# Fitting a nanobody to the strands and helix of an endonuclease

How does a binder cover a surface where oily side chains, aromatic rings and charged groups lie side by side? Burying nonpolar groups is usually favorable, but a polar group taken out of water needs a new partner. That is the problem posed by this site on an endonuclease from Candidatus Nealsonbacteria, formed by strands, a helix and nearby loops. The binder is a nanobody (VHH). However plausible, all structures and binding effects here are computed predictions, not measurements.

Target sequence: MYWVYFLYSNSKRNVYVGCASDLKRRLKEHNDGLVESTKNRKPFTLIYKEKYDTLSLARRREDYIAPYA

Starting binder: QVQLVESGGGLVQAGGSLRLSCAASGFISSINLKGWYRQAPGKEREFVAAIFSSNGNTYYADSVKGRFTISRDNAKNTVYLQMNSLKPEDTAVYYCAVINFGVADSGGAYAYWGQGTQVTVSS

Computed backbone of the complex, before any changes:
């Protein structure tokens, strides 16, 4: 089970698009500053998620959306 | 650039229903996320519900799942929140938001917020 998700940056007022298998853990990592690409944009609110059966499907969806974010 | 106007708030007894509306004007990208947030006195603003333009998929906070329904009317650039089985803890100012993906000069997705509409649920 894989998730494509959107995080709203409360500090930068923009959106991050990501993909993960354990969304609860991944959100905590983002908010703890453990994700290099987003450490300067914390804290985050989870504002959307979509479920996919395979990593390939989730990554394809993420790749479609991410250039807009 | 994007203006949002909420309506439909008011006073309702516990167990009742309300329907909020949010009319958007200005430029909204075909890829956008419309949603509802709320803020009770002395608390942080919290996420309530969202609907994604790309596929119509919805996402709800656990506290409202099964009771609230987000929907949209693309022709009117309007998003709705149907709130059923209301509880006193749902009392808050409800804000509409649009996350506008692909904003050209910012290089990212930006949030636009409405003024809020008060919902008060009496016991």
């Amino acid at each position: 089970m894989y998730w494509v998700y959107f995080l709203y940056s409360n500090s930068k007022r923009n959106v991050y698009v990501g993909c993960a298998s354990d969304l609860k853990r991944r959100l905590k990592e983002h908010n703890d500053g453990l994700v290099e690409s987003t450490k300067n944009r914390k804290p985050f609110t989870l504002i959307y998620k979509e479920k996919y059966d395979t990593l390939s499907l989730a990554r394809r969806r993420e790749d479609y959306i991410a250039p807009y974010a | 650039q994007v203006q949002l106007v909420e309506s439909g708030g008011g006073l309702v007894q516990a167990g009742g229903s309300l329907r909020l509306s949010c009319a958007a004007s200005g430029f909204i990208s075909s890829i956008n996320l419309k949603g509802w947030y709320r803020q009770a006195p002395g608390k942080e603003r919290e996420f309530v519900a969202a609907i994604f333009s790309s596929n119509g998929n919805t996402y709800y906070a656990d506290s409202v799942k099964g009771r609230f329904t987000i929907s949209r009317d693309n022709a009117k650039n309007t998003v709705y929140l149907q709130m059923n089985s209301l509880k006193p803890e749902d009392t808050a100012v409800y804000y509409c938001a649009v996350i506008n993906f692909g904003v050209a000069d910012s290089g990212g997705a930006y949030a636009y917020w409405g003024q809020g509409t008060q919902v008060t649920v009496s016991s």

Residues are numbered sequentially along each chain, not by an antibody scheme. Each trial edits the current lead, the best design so far, and is compared with it.

## CDR2 and the strand around target Tyr48

Q: Binder Phe52, in CDR2, rests against target Phe6, Tyr48 and Ile65. If the binder carried F52Y, would its predicted binding get stronger?

A: No, it is predicted to weaken greatly, and the starting design remains the current lead. The pose shifts, leaving Tyr52 only grazing target Tyr48, Glu50, Arg61 and Ile65. Binder Leu33 and Asn57 lose their packing against target Ile47 and Tyr48, respectively, and binder Asn55 loses its hydrogen bond to target Glu50. The added hydroxyl probably does not fit this nonpolar spot.

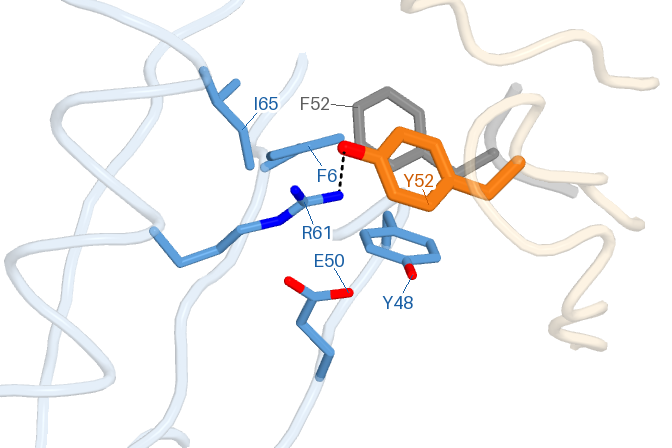
F52Y beside target Phe6, Tyr48 and Ile65, with the old side chain gray, the new one orange and target residues blue. Throughout, dashed lines are the polar contacts of just the one model drawn; a bond that most other predictions lack is treated as absent in the text.

Q: Binder Tyr59, also in CDR2, lies along target Leu46, Ile47, Tyr48 and Lys49. Does Y59W weaken the modelled interaction?

A: Yes, the modelled interaction weakens, so tyrosine stays. Trp59 keeps the other contacts but misses target Leu46. Binder Ile31 and Phe101 also leave target Tyr68, and Phe101 trades target Ala69 for Val17. The larger ring may sit less well along the strand and disturb how the binder settles.

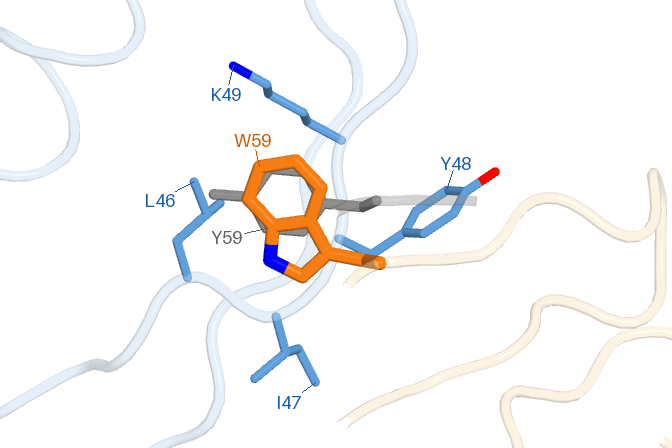
Y59W beside target Leu46, Ile47, Tyr48 and Lys49.

## Around target Phe6

Q: Binder Phe101, in CDR3, contacts target Phe6, Ile65, Tyr68 and Ala69. Does F101R bring about stronger predicted binding than that of the current lead?

A: No, predicted binding weakens sharply, and the edit is dropped. The variant has no reliable pose from which to read contacts. A likely cause is the cost of putting a charged group where a phenyl ring covers largely nonpolar surface.

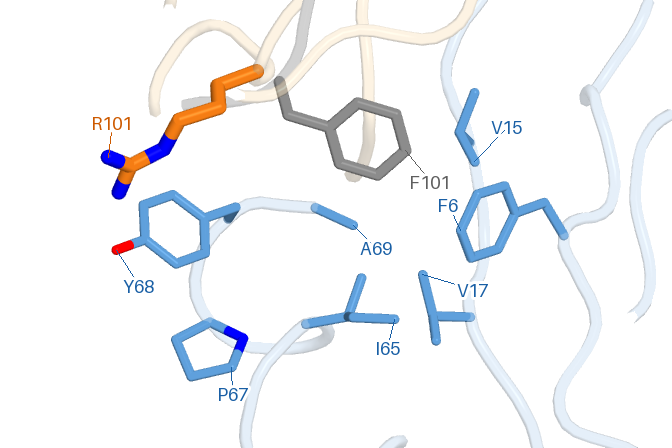
F101R, with the designs superimposed, near target Phe6, Ile65, Tyr68 and Ala69.

Q: Binder Leu33, in CDR1, nestles against target Phe6, Ile47 and Tyr48. If the binder carried L33N, would its computed binding get stronger?

A: No, computed binding becomes much weaker, so leucine stays. The binder can no longer be placed with confidence. Asparagine branches much as leucine does, but its amide needs hydrogen bonds that this oily patch probably cannot supply.

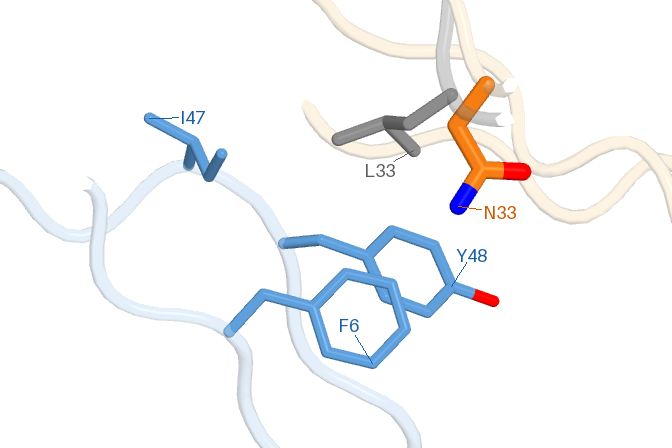
L33N, with the designs superimposed, near target Phe6, Ile47 and Tyr48.

Q: F101V puts a small nonpolar side chain in place of the binder ring that touches target Phe6, Ile65, Tyr68 and Ala69. Does it weaken the predicted interaction?

A: Yes, the predicted interaction weakens, though less than with arginine, and Phe101 is kept. Val101 reaches only target Phe6 and Ile65. Target Tyr68 also loses its packing with binder Ile31 and its backbone hydrogen bond with binder Gly102. Together, the edits at this position suggest that both nonpolar character and size matter.

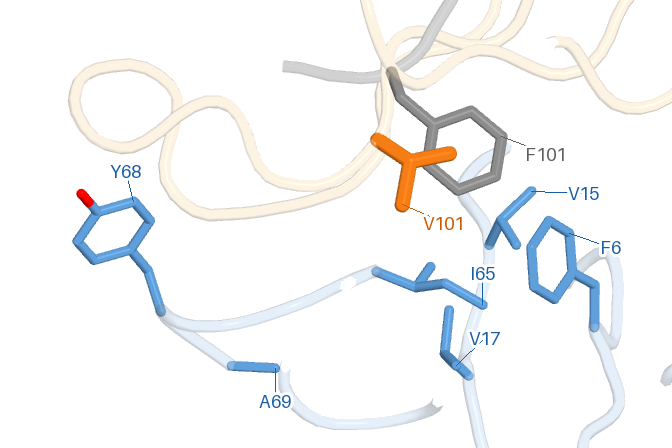
F101V near target Phe6, Ile65, Tyr68 and Ala69.

## The margins of the interface

Q: Binder Asp105, in CDR3, makes no lasting contact with the target. Does D105R bring about stronger predicted binding than that of the current lead?

A: Yes, stronger binding is predicted, and D105R joins the current lead. Arg105 has no steady target partner either. Elsewhere, binder Ile31 gains target Ile65, and binder Phe101 gains target Val15 and Val17. Both leave target Tyr68, while binder Ile99 leaves target Ile47. No direct contact explains the gain; the charge reversal may alter how CDR3 settles.

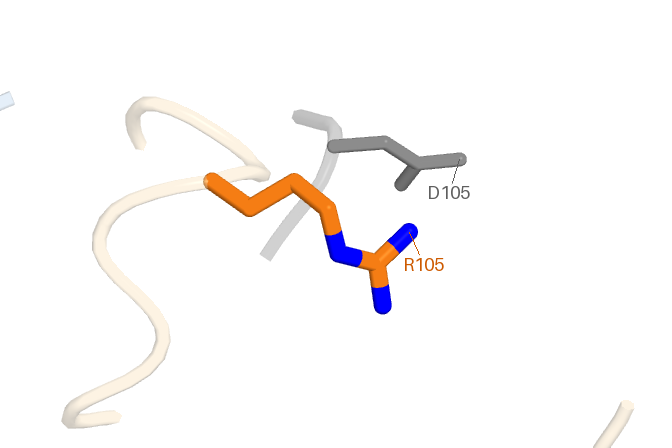
D105R, with the designs superimposed and no target residue near enough to draw.

Q: Binder Asn57, in CDR2, leans on target Tyr48. If the binder carried N57T, would its modelled binding get stronger?

A: No, modelled binding falls steeply, and asparagine is retained. Thr57 only brushes target Tyr48, and the hydrogen bond that binder Asn55 makes to that tyrosine in the current lead disappears. Binder Phe52 gains contact with target Arg61. Threonine branches close to the backbone, which may unsettle the fit of CDR2 around the tyrosine.

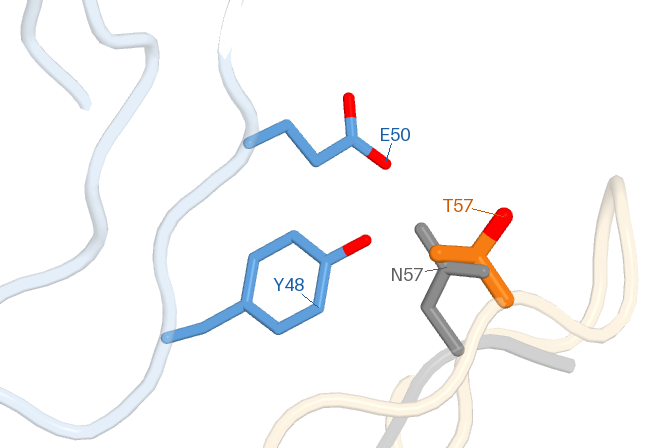
N57T beside target Tyr48 and Glu50.

## CDR3 near target Tyr8 and Val15

Q: In the current lead, binder Ala111 makes only glancing contact with target Tyr8 and Arg13. Does A111P weaken the predicted interaction?

A: No, the predicted interaction tightens, and A111P is carried forward with D105R. Pro111 sits against target Tyr8, and neighboring binder Tyr110 gains contacts with target Arg13 and Asn14. Proline offers a nonpolar ring to the aromatic side chain and restricts the backbone, so better packing and a steadier loop may both contribute.

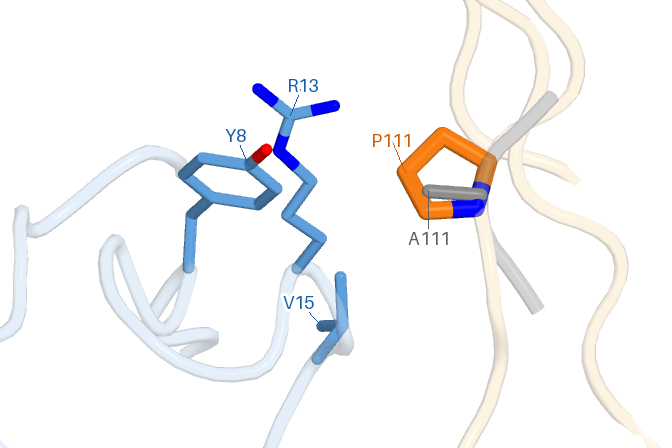
A111P beside target Tyr8, Arg13 and Val15.

Q: Binder Ile99, near the start of CDR3, touches target Val15. Does I99F bring about stronger computed binding than that of the current lead?

A: No, computed binding weakens, so isoleucine stays. Phe99 reaches target Tyr8 and Ile47 as well as Val15, but binder Trp113 loses its contact with target Tyr8. The ring may crowd an arrangement that already fits: touching more residues need not mean packing better.

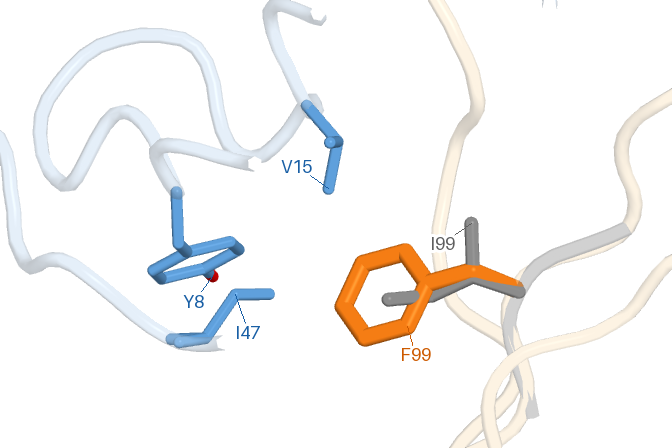
I99F beside target Tyr8, Val15 and Ile47.

## The nonpolar surface from helix to strands

Q: F52V replaces the binder ring that bridges target Phe6 and Tyr48, on the strands, and Ile65, on the helix. With this edit, would predicted binding get stronger?

A: No, it is predicted to be far weaker, and the edit is discarded. No dependable pose emerges. Valine is nonpolar but probably too short to fill the space between these target residues.

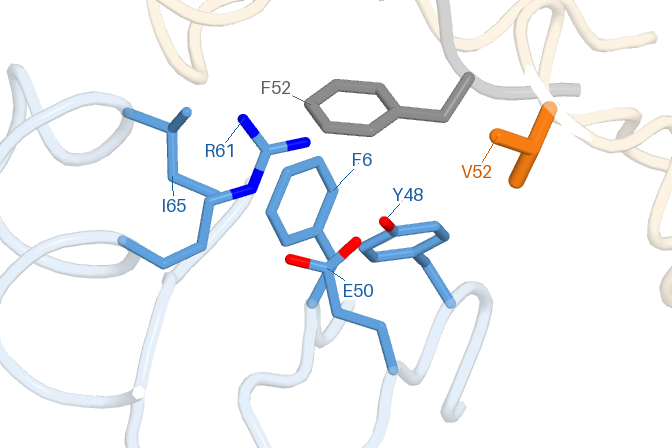
F52V near target Phe6, Tyr48, Glu50, Arg61 and Ile65.

Q: F52L puts leucine at that same binder position, where phenylalanine meets target Phe6, Tyr48 and Ile65. Does it weaken the modelled interaction?

A: No, the modelled interaction is essentially unaffected, and the current lead keeps Phe52. Leu52 holds target Phe6 and Tyr48, though not Ile65. Set beside tyrosine and valine, this suggests that the position needs nonpolar reach without a polar tip, and that aromaticity is optional.

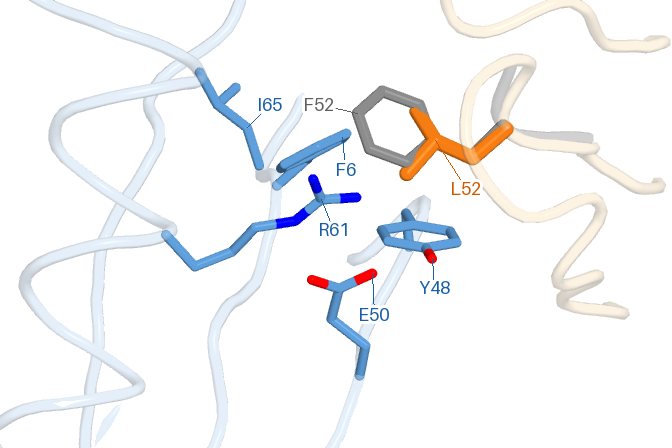
F52L near target Phe6, Tyr48, Glu50, Arg61 and Ile65.

Q: I99V trims a carbon from the binder side chain resting on target Val15. Does it bring about stronger predicted binding than that of the current lead?

A: No; predicted binding roughly matches the current lead, which retains Ile99. Val99 still touches target Val15. In the binder framework, Tyr37 loses target Ile47 and Arg45 comes near the like-charged target Arg13, with no evident net cost. Position 99 seems to accept a compact aliphatic group more readily than a ring.

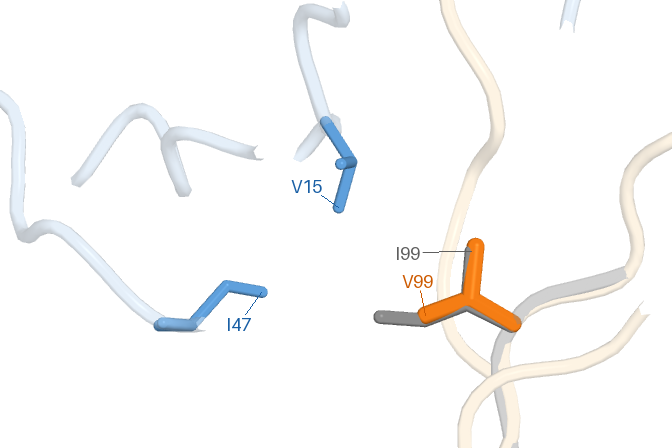
I99V beside target Val15 and Ile47.

## CDR2 beside target Ile47

Q: Binder Ala50 lies just within reach of target Ile47. If the binder carried A50R, would its computed binding get stronger?

A: No, computed binding weakens severely, so alanine stays. The variant's placement is too uncertain to assign contacts. There is probably little room for a long, charged side chain beside target Ile47, which other binder residues already surround.

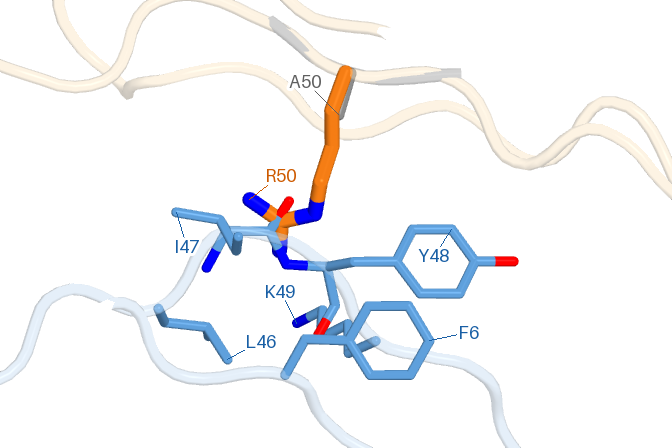
A50R, with the designs superimposed, near target Phe6, Ile47 and Tyr48.

Q: Y59D swaps the binder ring lying along target Leu46, Ile47, Tyr48 and Lys49 for a short acidic side chain. Does it weaken the predicted interaction?

A: Yes, the predicted interaction is much weaker, and Tyr59 remains. The binder adopts a different pose, in which Asp59 touches and hydrogen-bonds to target Tyr8 and forms a salt bridge with target Arg13. These contacts apparently cannot replace the original fit. Given the tryptophan result too, tyrosine seems well matched to the strand in size and shape.

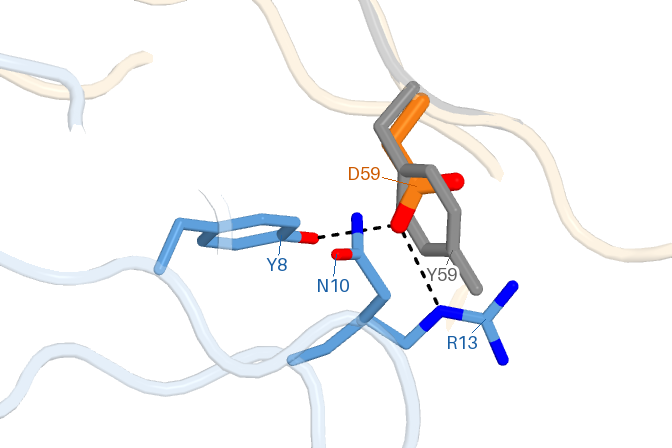
Y59D, with the designs superimposed, near target Tyr8, Asn10 and Arg13.

## The middle of CDR3

Q: Binder Gly108 skims target Asn14 and Val15. Does G108S bring about stronger modelled binding than that of the current lead?

A: No; modelled binding is about level, and the edit is not kept. Ser108 rests against target Asn14, but binder Gly107 loses its backbone hydrogen bond to that residue. Binder Asn57 gains a hydrogen bond to target Tyr48. The gains and the loss may cancel.

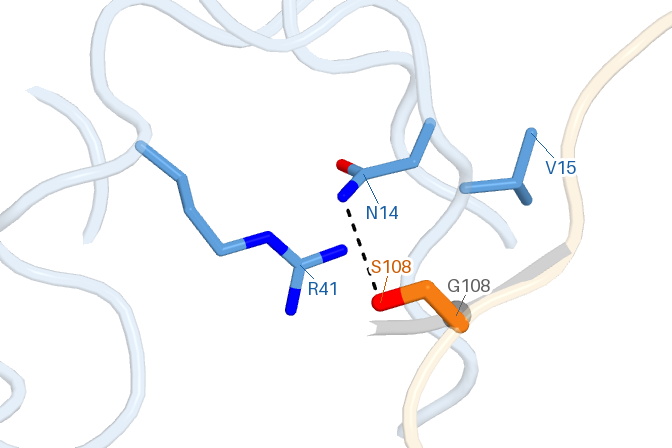
G108S beside target Asn14, Val15 and Arg41.

Q: Binder Ala104 has only faint contact with target Tyr68. If the binder carried A104P, would its predicted binding get stronger?

A: No, it is predicted to stay about the same, so the current lead keeps alanine. Pro104 meets target Ala69, at the end of the chain shown. The loop seems to tolerate proline here, but so peripheral a contact probably adds little.

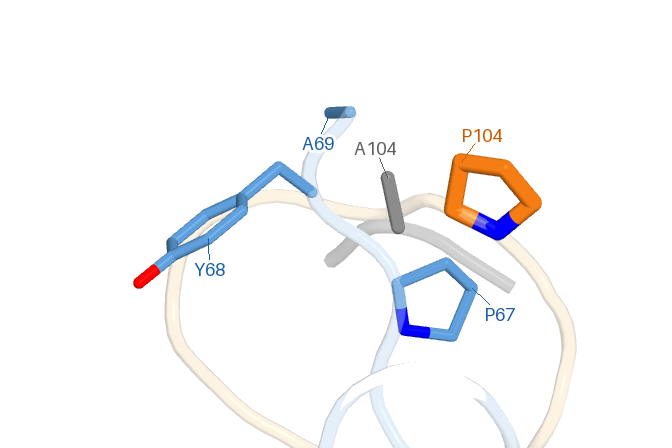
A104P beside target Pro67, Tyr68 and Ala69.

Q: In the current lead, the backbone of binder Gly102 hydrogen-bonds to the backbone of target Ile65. Does G102D weaken the computed interaction?

A: Yes, the computed interaction weakens, and glycine stays. Asp102 loses that bond and finds no stable target contact. Glycine's flexibility and lack of a side chain probably let the backbones approach closely, which would explain how a side-chain edit can break a backbone bond.

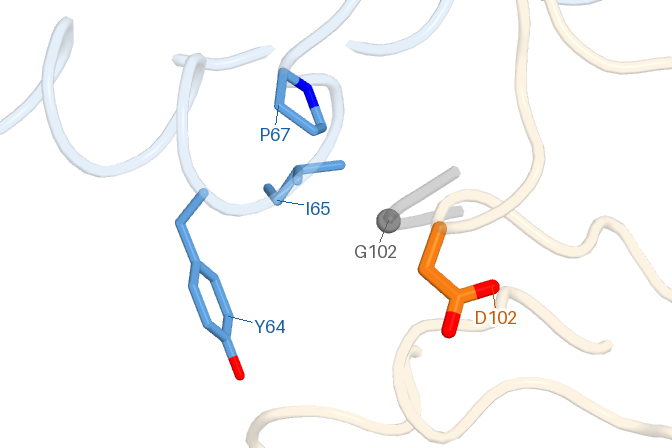
G102D beside target Tyr64, Ile65 and Pro67.

## CDR1 and CDR2 against the strands and helix

Q: L33V shortens the binder side chain that meets target Phe6, Ile47 and Tyr48. Does it bring about stronger predicted binding than that of the current lead?

A: No, predicted binding drops greatly, and Leu33 is kept. Val33 contacts only target Phe6. Since polar asparagine and shorter valine both fare badly, this position appears to need leucine's length as well as its nonpolar character.

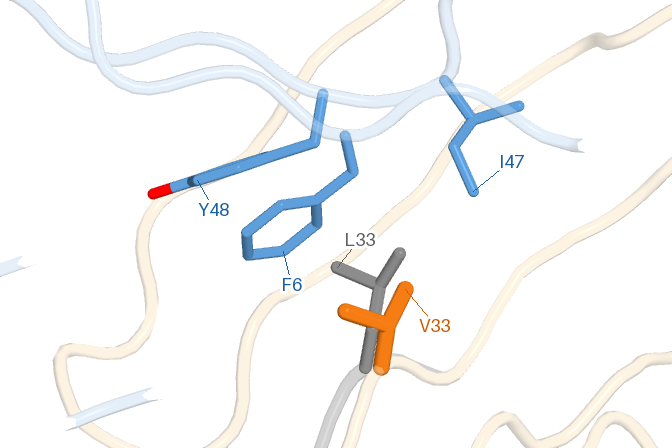
L33V beside target Phe6, Ile47 and Tyr48.

Q: Binder Ser54, in CDR2, hydrogen-bonds to target Arg61 on the helix. If the binder carried S54R, would its modelled binding get stronger?

A: No, modelled binding is far weaker, so serine stays. Arg54 lies against target Tyr64 but replaces the hydrogen bond with a positive charge near target Arg61. Binder Arg45 also approaches target Arg13, and binder Tyr110 loses target Asn14. Repulsion and the lost bond probably outweigh the new packing.

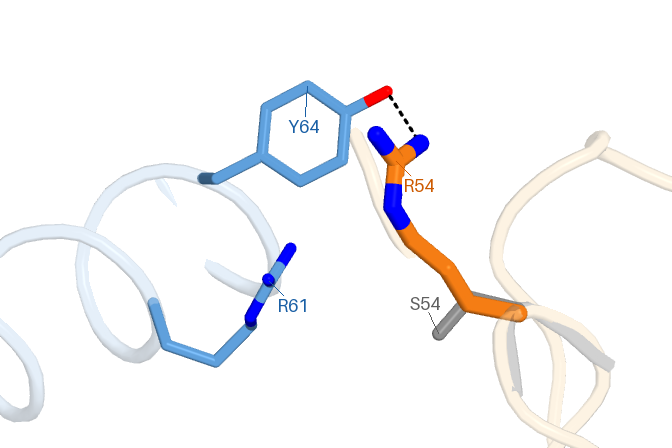
S54R beside target Arg61 and Tyr64.

## The whole interface

The best design carries D105R and A111P. It is predicted to bind far better than the starting binder, and its interface is modelled with confidence.

Final binder: QVQLVESGGGLVQAGGSLRLSCAASGFISSINLKGWYRQAPGKEREFVAAIFSSNGNTYYADSVKGRFTISRDNAKNTVYLQMNSLKPEDTAVYYCAVINFGVARSGGAYPYWGQGTQVTVSS

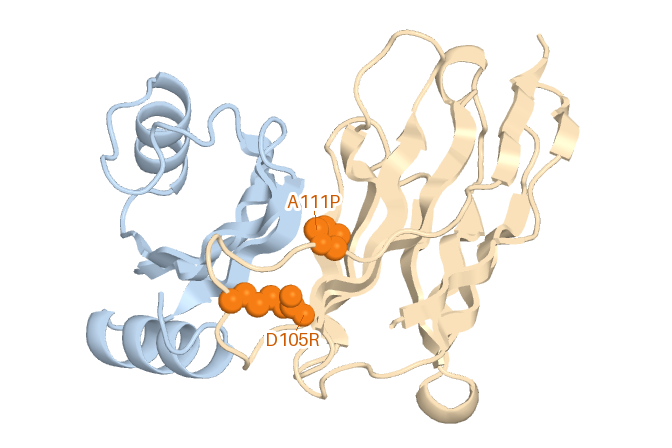
The final complex, with the target pale blue, the binder pale orange and the side chains changed by D105R and A111P as orange spheres.

The predictions favor a closely fitted nonpolar core over target Phe6, Ile47, Tyr48 and Ile65. On the binder, that means leucine at 33, phenylalanine or leucine at 52, phenylalanine at 101 and tyrosine at 59. Around this core they favor small or polar binder residues: Ala50 beside target Ile47, Ser54 bonded to target Arg61, Asn57 against target Tyr48, and Gly102 where the backbones meet.

Elsewhere in CDR3, they favor isoleucine or valine at 99, proline at 111 against target Tyr8, and arginine over aspartate at 105, apparently through an indirect effect. Binder positions 104 and 108 tolerate the edits tried without gaining from them. The predictions argue against adding charge or polarity to the core, shrinking binder positions 33, 52 or 101 to valine, adding bulk at 59 or 99, and placing a positive charge beside target Arg61.